Nanobody mutants against a Lactococcus DUF3892 protein

The starting design is a 114-residue nanobody modelled on a DUF3892 domain-containing protein from Lactococcus. Every structure and binding effect described here is calculated, not measured.

Target: MANYQITHIRVSDNNATSTEKITHVKILANDPAYTVNDIIGLIQQGHQFFYTTTPYQTTKSFIEVATSSLGNKYIRTKANYTTRDNLLSLPRF

Starting design: QVQLVETGGGLVQPGGSLRLSCTASGFTFSSMIMTWYRQAPGKQRELVAVIDDSGKYTNYTDSVRGRFTISRDNTKNMVYLQMNSLKPEDTAVYYCNVLGIDSWGQGTQVTVSS

Structure prediction before any mutation:
């Protein structure tokens, strides 16, 4: 099972406070960005995506697909931990 | 160890069609997400299409949606890009790649010109 690391995010709003605003991501070892819709579709096919809060790989935070109150799909950190969602803390591009 | 060989490029008139092929070796092809990228002169490489290991998920950049089709044959370790209704803006070197691996072949040149 391949696990893909998200390294950077792009948001639609410079003041984004919700992962619902993420539009694109970069994957480790790949230059071009992928749309959030690609990531959603790949997760729904059983592929796994994660990020880390440090460059030294101390803890992997896995990504899940969620649905907003308006019915739009987005990505967020899986709710298996008591820590807050740090996906928005990834470097922007 | 990863080797990617793109073929099928050429010179074609606007509105024409080409089929690109990518042969991949040095990894377990049937378990990998495959992509096509292109790079026009003076521009950054951009993602064109993606296909997952089973072929059930596909997607495309907006400028090619409805004109290009990505497919794969896991028995032959091949990924394809069928390009229809080609436009001058599609002129680029086309590369295949494996998600999560920064390894590139030489690419194949596609030129759309009257």
């Amino acid at each position: 099972m391949a696990n893909y690391q998200i390294t950077h995010i792009r948001v639609s709003d410079n003041n984004a406070t919700s992962t619902e605003k993420i539009t694109h991501v970069k994957i480790l070892a790949n230059d071009p960005a992928y749309t959030v819709n690609d990531i959603i579709g790949l997760i729904q096919q059983g592929h796994q995506f994660f990020y880390t809060t440090t460059p030294y790989q101390t803890t992997k935070s896995f990504i899940e697909v969620a649905t907003s109150s308006l019915g739009n799909k987005y990505i967020r950190t899986k709710a298996n931990y008591t820590t807050r969602d740090n996906l928005l803390s990834l470097p922007r591009f | 160890q990863v080797q990617l060989v793109e073929t099928g490029g050429g010179l074609v008139q606007p509105g024409g069609s080409l089929r690109l092929s990518c042969t991949a070796s040095g990894f377990t092809f049937s378990s990998m997400i495959m992509t096509w990228y292109r790079q026009a002169p003076g521009k950054q490489r951009e993602l064109v299409a993606v296909i997952d290991d089973s072929g059930k998920y596909t997607n495309y950049t907006d400028s090619v949606r409805g004109r290009f089709t990505i497919s794969r044959d896991n028995t032959k370790n091949m990924v394809y890009l069928q390009m229809n209704s080609l436009k001058p803006e599609d002129t680029a070197v086309y590369y295949c790649n494996v998600l999560g691996i920064d390894s590139w072949g030489q690419g194949t040149q596609v030129t759309v010109s009257s």

Residues are numbered sequentially along each chain, not by an antibody scheme. The binder's I33 (CDR1) and L99 (CDR3) rest on a patch formed by target Y4, I27, Y34, L42 and H47, while binder T35, Y37 and L47 gather around target Y34. In CDR2, Y57 and N59 hydrogen-bond to D38 on a target helix. CDR3 also runs along the target loop at A29 and N30. Each mutant is made from the incumbent, the best design so far, and compared with it.

The first mutant pairs G100I with I101P in CDR3, and the predicted consequence for complex formation is a loss. The G100 backbone hydrogen-bonds to target N30 in the incumbent, but the mutant has no reliable placement. A branched residue beside a proline may restrict the loop too much. Neither mutation is kept.

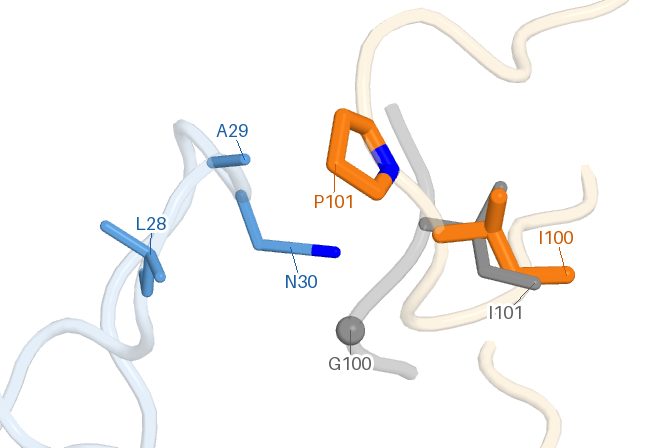
G100I and I101P beside target L28, A29 and N30, with old side chains gray, new ones orange and target residues blue. These views use one predicted model apiece and draw its polar contacts as dashes; a bond that most other predictions lack is treated as absent in the text.

With T35V and D102E, the model suggests higher affinity than before. V35 only grazes target Y34, where threonine packed against it. Position 102 gives up its contacts with target A29 to lie against L28. Framework R45 gains target P32, and binder N59 loses its packing on D38. Valine may suit the nonpolar surroundings, but the contacts single out neither mutation. The pair becomes the incumbent.

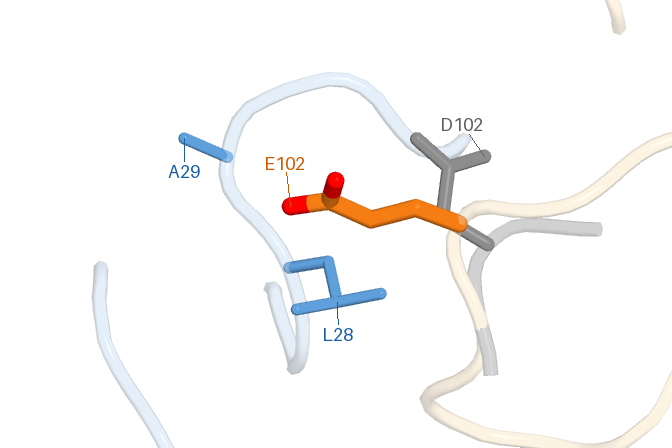
D102E with target L28 and A29.

In the V35H, I101S mutant, the computed association is much weaker than the incumbent's, and no dependable pose emerges. Both original residues touch the target lightly, V35 at Y34 and I101 at L28 and D31. A polar ring at 35 may fit poorly next to Y34, though the serine could contribute.

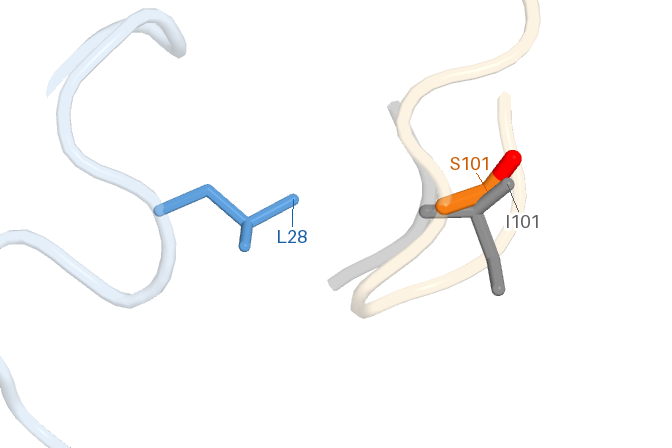
I101S near target L28, overlaid on the incumbent's pose.

Swap in L99M and the nanobody ends up a stronger predicted binder. In the incumbent, this CDR3 leucine contacts target Y4 and Y34. Methionine keeps both and reaches I27, L42 and F49, although binder E102 slips off L28. Its longer, flexible chain probably settles further into the hydrophobic patch. M99 is carried forward.

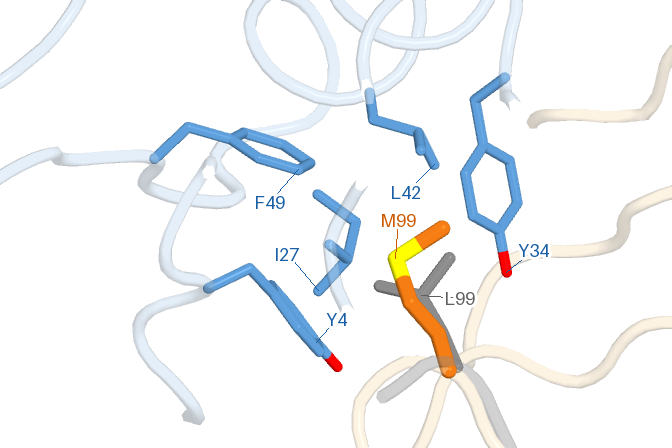
L99M among target Y4, I27, Y34, L42 and F49.

Together, M99F, I101L and E102L are predicted to be unfavorable for binding. F99 meets the same target residues as methionine, L101 remains peripheral, and L102 packs against target L28. Binder Y57 loses its packing on target D38. A rigid ring may fill the patch less comfortably, but the contacts do not settle the cause.

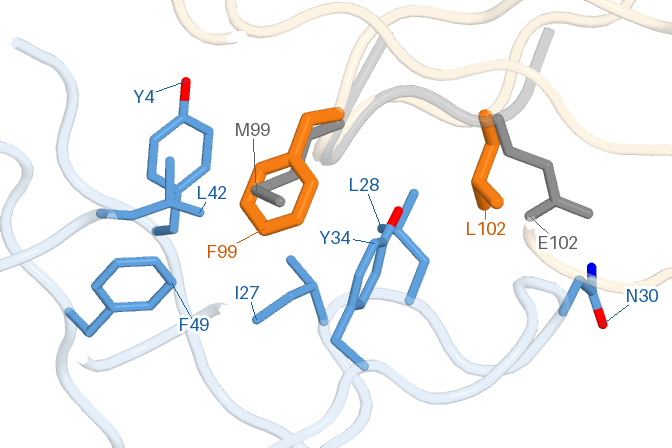
M99F and E102L with target Y4, I27, L28, N30, Y34, L42 and F49.

For M32Y with M99L, in silico affinity declines sharply relative to the incumbent. The model cannot place this mutant with confidence. Leucine undoes the gain at 99, yet the earlier leucine design docks well enough. That points to the CDR1 tyrosine as an added problem, even though M32 only brushes target Y4.

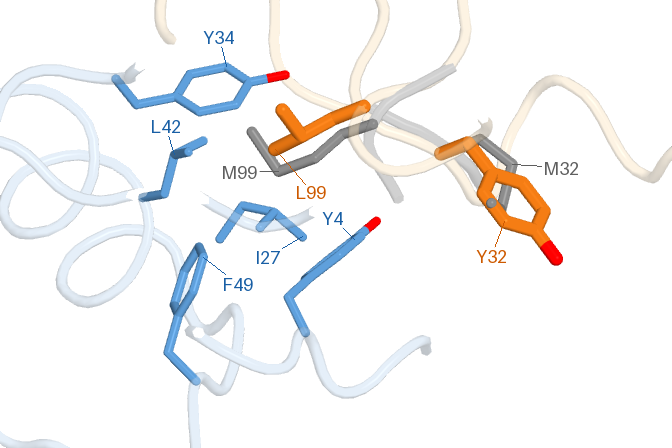
M99L and M32Y overlaid on the incumbent's pose, with target Y4, I27, Y34, L42 and F49.

D52N and N59D, both in CDR2, bring a large predicted loss in complex formation and leave the pose unresolved. In the incumbent, D52 hydrogen-bonds to target H47 and N59 to target D38. The mutations remove a charge beside the histidine and put an acid opposite an acid, and either could be costly.

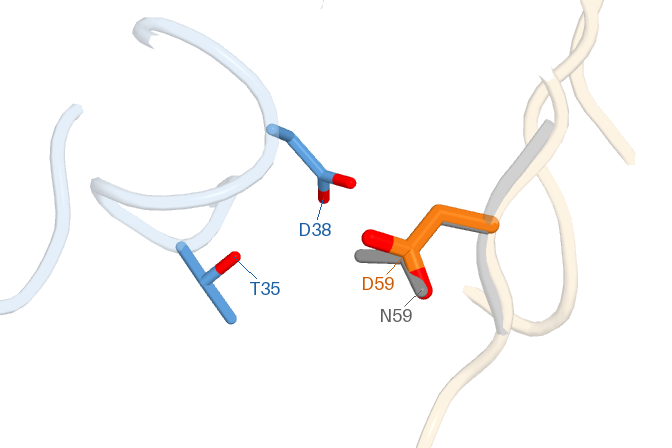
N59D near target T35 and D38, overlaid on the incumbent's pose.

Combining Y57R with M99L leaves modelled affinity far lower than before, with no trustworthy pose. Y57 lies across target G41 and L42 and hydrogen-bonds to D38. Arginine could in principle pair with that acid, but it lacks the broad ring. Since the earlier L99 design holds its pose, the mutation at 57 likely adds to the cost of reverting 99.

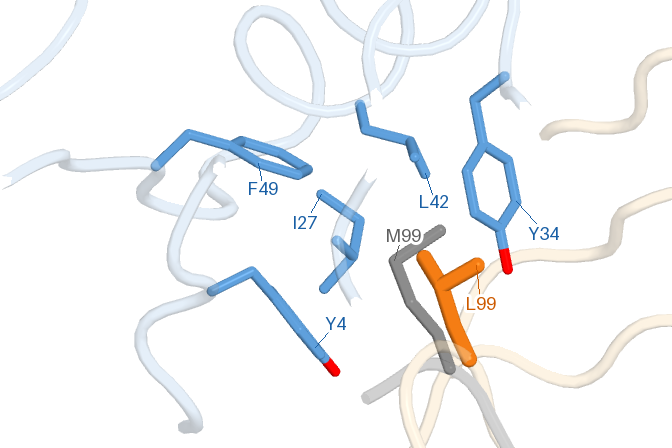
M99L overlaid on the incumbent's pose, with target Y4, I27, Y34, L42 and F49.

The I33M, V35I, G100A mutant is computed to hold the target much more weakly than the incumbent does. Beforehand, I33 packs against target Y4, L42 and H47, V35 against Y34, and G100 skims I27 and L28. Afterward, no arrangement is convincing. Reshaping two central side chains at once may crowd the interface.

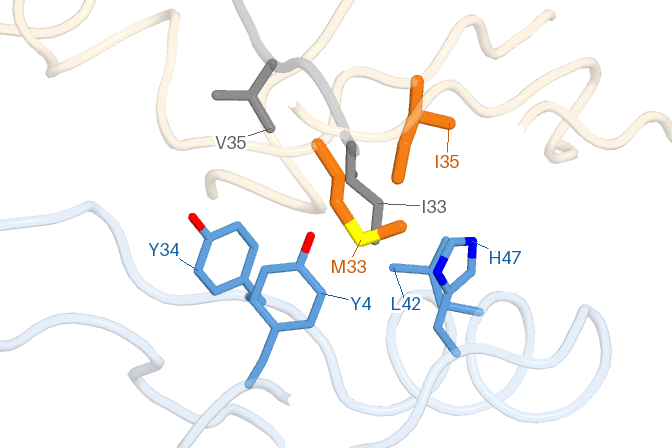
I33M and V35I with target Y4, Y34, L42 and H47.

With K56Q and I101L swapped in, predicted binding is about the same as the incumbent's. Position 56 in CDR2 just reaches target Q45 with either residue, and 101 stays in light contact with L28. Binder E102 regains L28. These edge positions seem tolerant of such exchanges, and the incumbent stays.

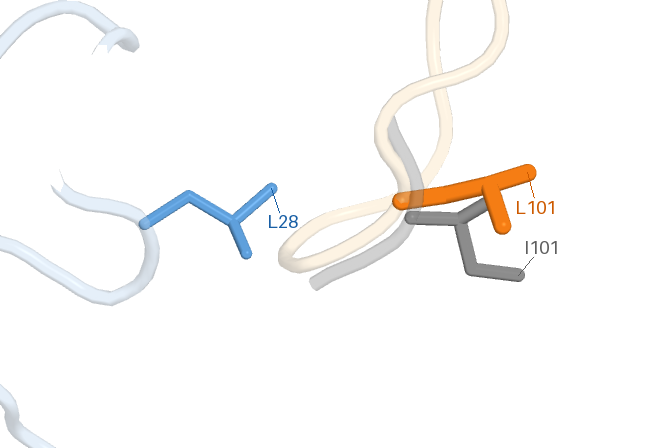
I101L beside target L28.

T58K, G100N and E102V are jointly favorable for predicted binding. N100 packs against target Y4, whereas glycine only skirted I27 and L28. CDR1 also closes in: M32 packs on target A2 and Y4, and the I33 backbone hydrogen-bonds to Y4. Neither K58 nor V102 holds a lasting contact. Tighter enclosure of Y4 is a plausible explanation, though no mutation is isolated. All three enter the incumbent.

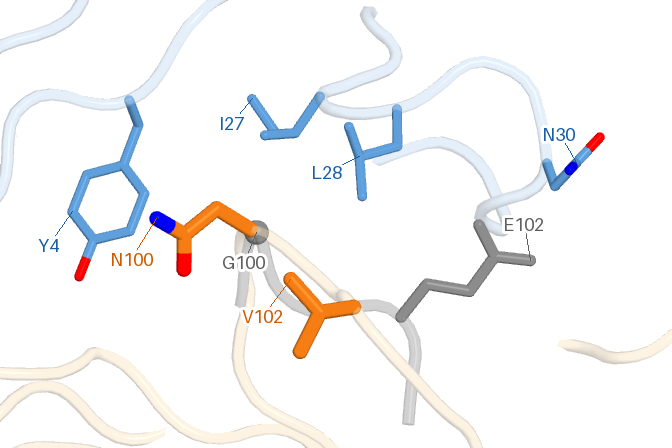
G100N and E102V with target Y4, I27, L28 and N30.

With M32W alone, affinity declines in silico. Tryptophan touches target A2 and Y4 just as methionine does, and binder N59 recovers its packing on D38. The contacts do not account for the decline, but the extra bulk brings no new partner at 32.

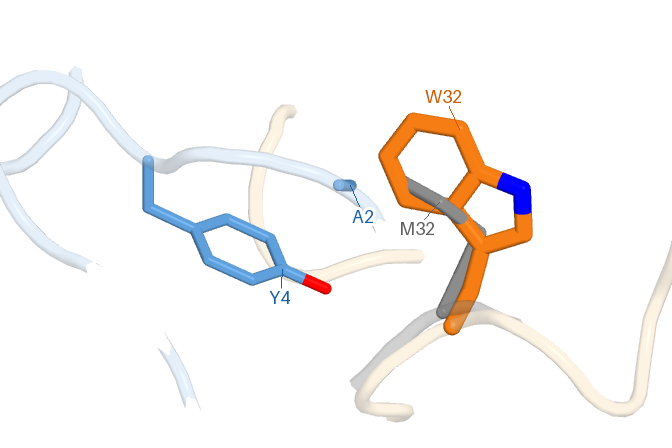
M32W against target A2 and Y4.

For D53N and Y57V in CDR2, the computed consequence is a large loss of binding. N53 adds a hydrogen bond to target H47, which aspartate only packed against. V57 keeps target G41 and L42 and picks up Q45, but loses both packing and hydrogen bonding with D38. That lost link is the likelier cause, despite binder N59 packing on D38 again.

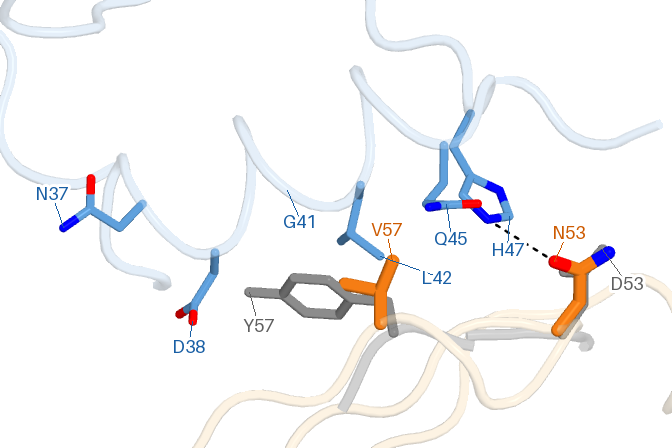
Y57V and D53N with target N37, D38, G41, L42, Q45 and H47.

Given I33W and V50M, the model suggests far lower affinity than before and finds no settled pose. I33 sits among target Y4, L42 and H47, and V50 in CDR2 packs against Y34. Both replacements are larger, so they may overfill the center of the interface.

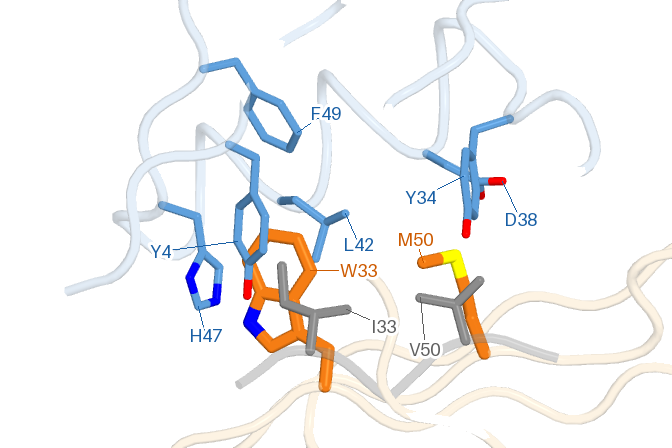
I33W and V50M with target Y4, Y34, D38, L42, H47 and F49.

In the M32Y, I33W mutant, predicted association is much weaker than in the incumbent, and the placement is again uncertain. Large rings replace the two CDR1 residues that lie against target Y4. Each has already appeared in a poorly scoring combination, so either or both may be responsible.

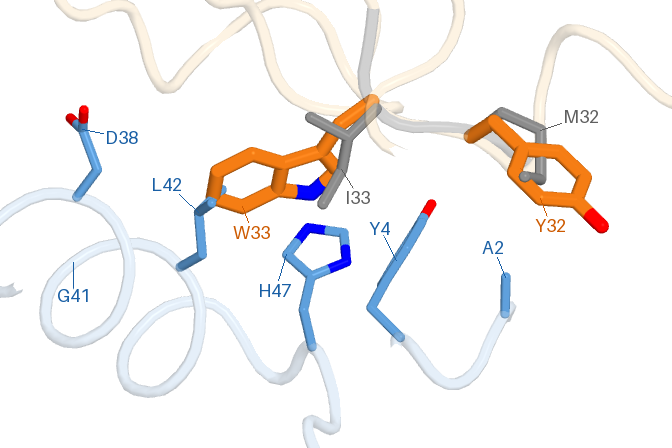
I33W and M32Y overlaid on the incumbent's pose, with target A2, Y4, D38, G41, L42 and H47.

Introduce I33V and I101V and the result is a weaker predicted binder. V33 retains the partners of isoleucine and the backbone hydrogen bond to target Y4, and V101 still grazes L28 and D31. However, binder D52 loses its hydrogen bond to target H47. The shorter side chain at 33 may support this region less well.

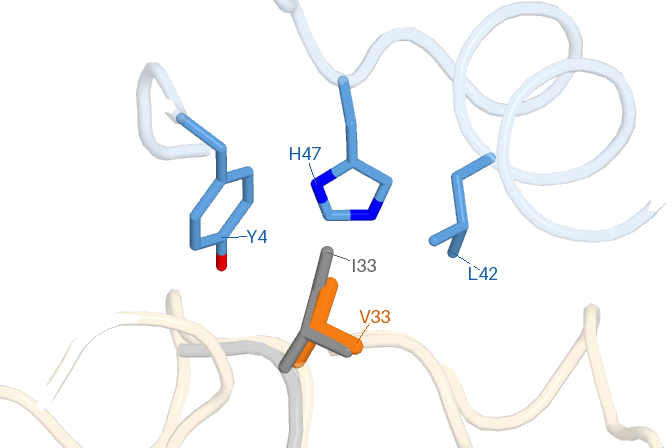
I33V with target Y4, L42 and H47.

N97K with I101G is predicted to be favorable for binding. N97 in CDR3 has no steady partner in the incumbent, whereas lysine forms a salt bridge with target D31. G101 keeps the same faint contacts with L28 and D31 as isoleucine. The charge pair is the most evident explanation, though glycine may help the loop adjust. This mutant takes over as incumbent.

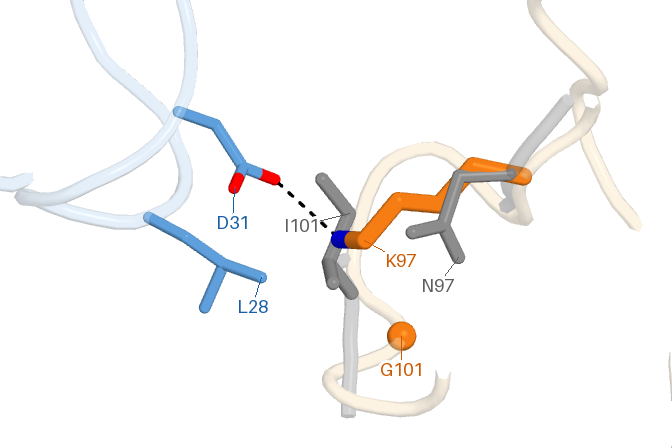
I101G and N97K with target L28 and D31.

For S31K with M32W, in silico affinity is on par with the incumbent's. K31 in CDR1 adds a glancing contact with target M1 to those with A2 and Y4, and W32 packs where methionine did. The earlier cost of tryptophan does not show here, for reasons the contacts leave open. The incumbent stays.

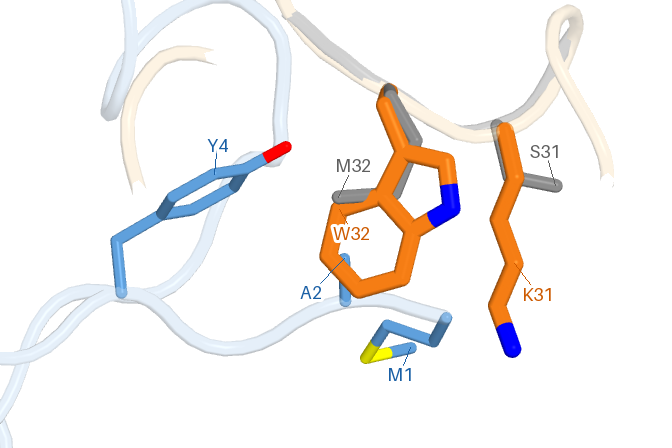
M32W and S31K with target M1, A2 and Y4.

The best design overall is the N97K, I101G mutant, which differs from the start by T35V, T58K, N97K, L99M, G100N, I101G and D102V. It is predicted to bind far better than the starting design, and its interface is modelled with confidence.

Final design: QVQLVETGGGLVQPGGSLRLSCTASGFTFSSMIMVWYRQAPGKQRELVAVIDDSGKYKNYTDSVRGRFTISRDNTKNMVYLQMNSLKPEDTAVYYCKVMNGVSWGQGTQVTVSS

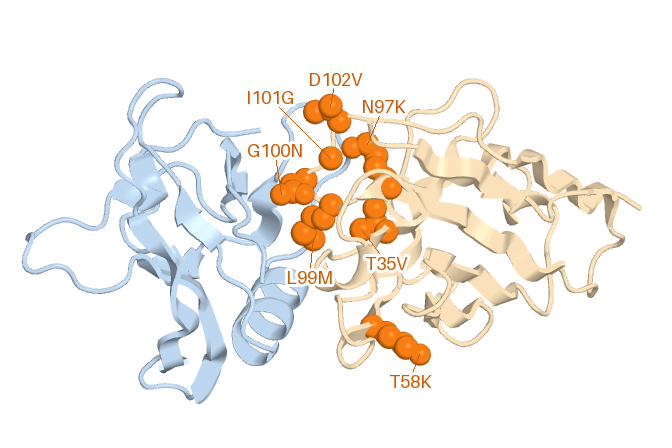
The whole final complex, with the target pale blue, the binder pale orange and side chains that differ from the start as orange spheres.

The predictions favor a binder that fills the target's hydrophobic patch closely without crowding it. Binder position 99 does best with flexible methionine, reaching target Y4, I27, Y34, L42 and F49, and position 33 with isoleucine against Y4, L42 and H47. Binder V35, Y37, L47 and V50 surround target Y34, while M32 and N100 flank target Y4.

Around this core, the favored side chains complement the target's polar groups: tyrosine at 57 and asparagine at 59 for target D38, aspartates at 52 and 53 for H47, and lysine at 97 for D31. Binder positions 31, 56 and 101 make only light contact and appear more forgiving.

The predictions disfavor larger residues at 33, 35 and 50, tyrosine at 32, replacing Y57, an acid facing target D38, and an isoleucine-proline pair at 100 and 101. Most of these appear only in combined mutants, so their individual costs remain inferred.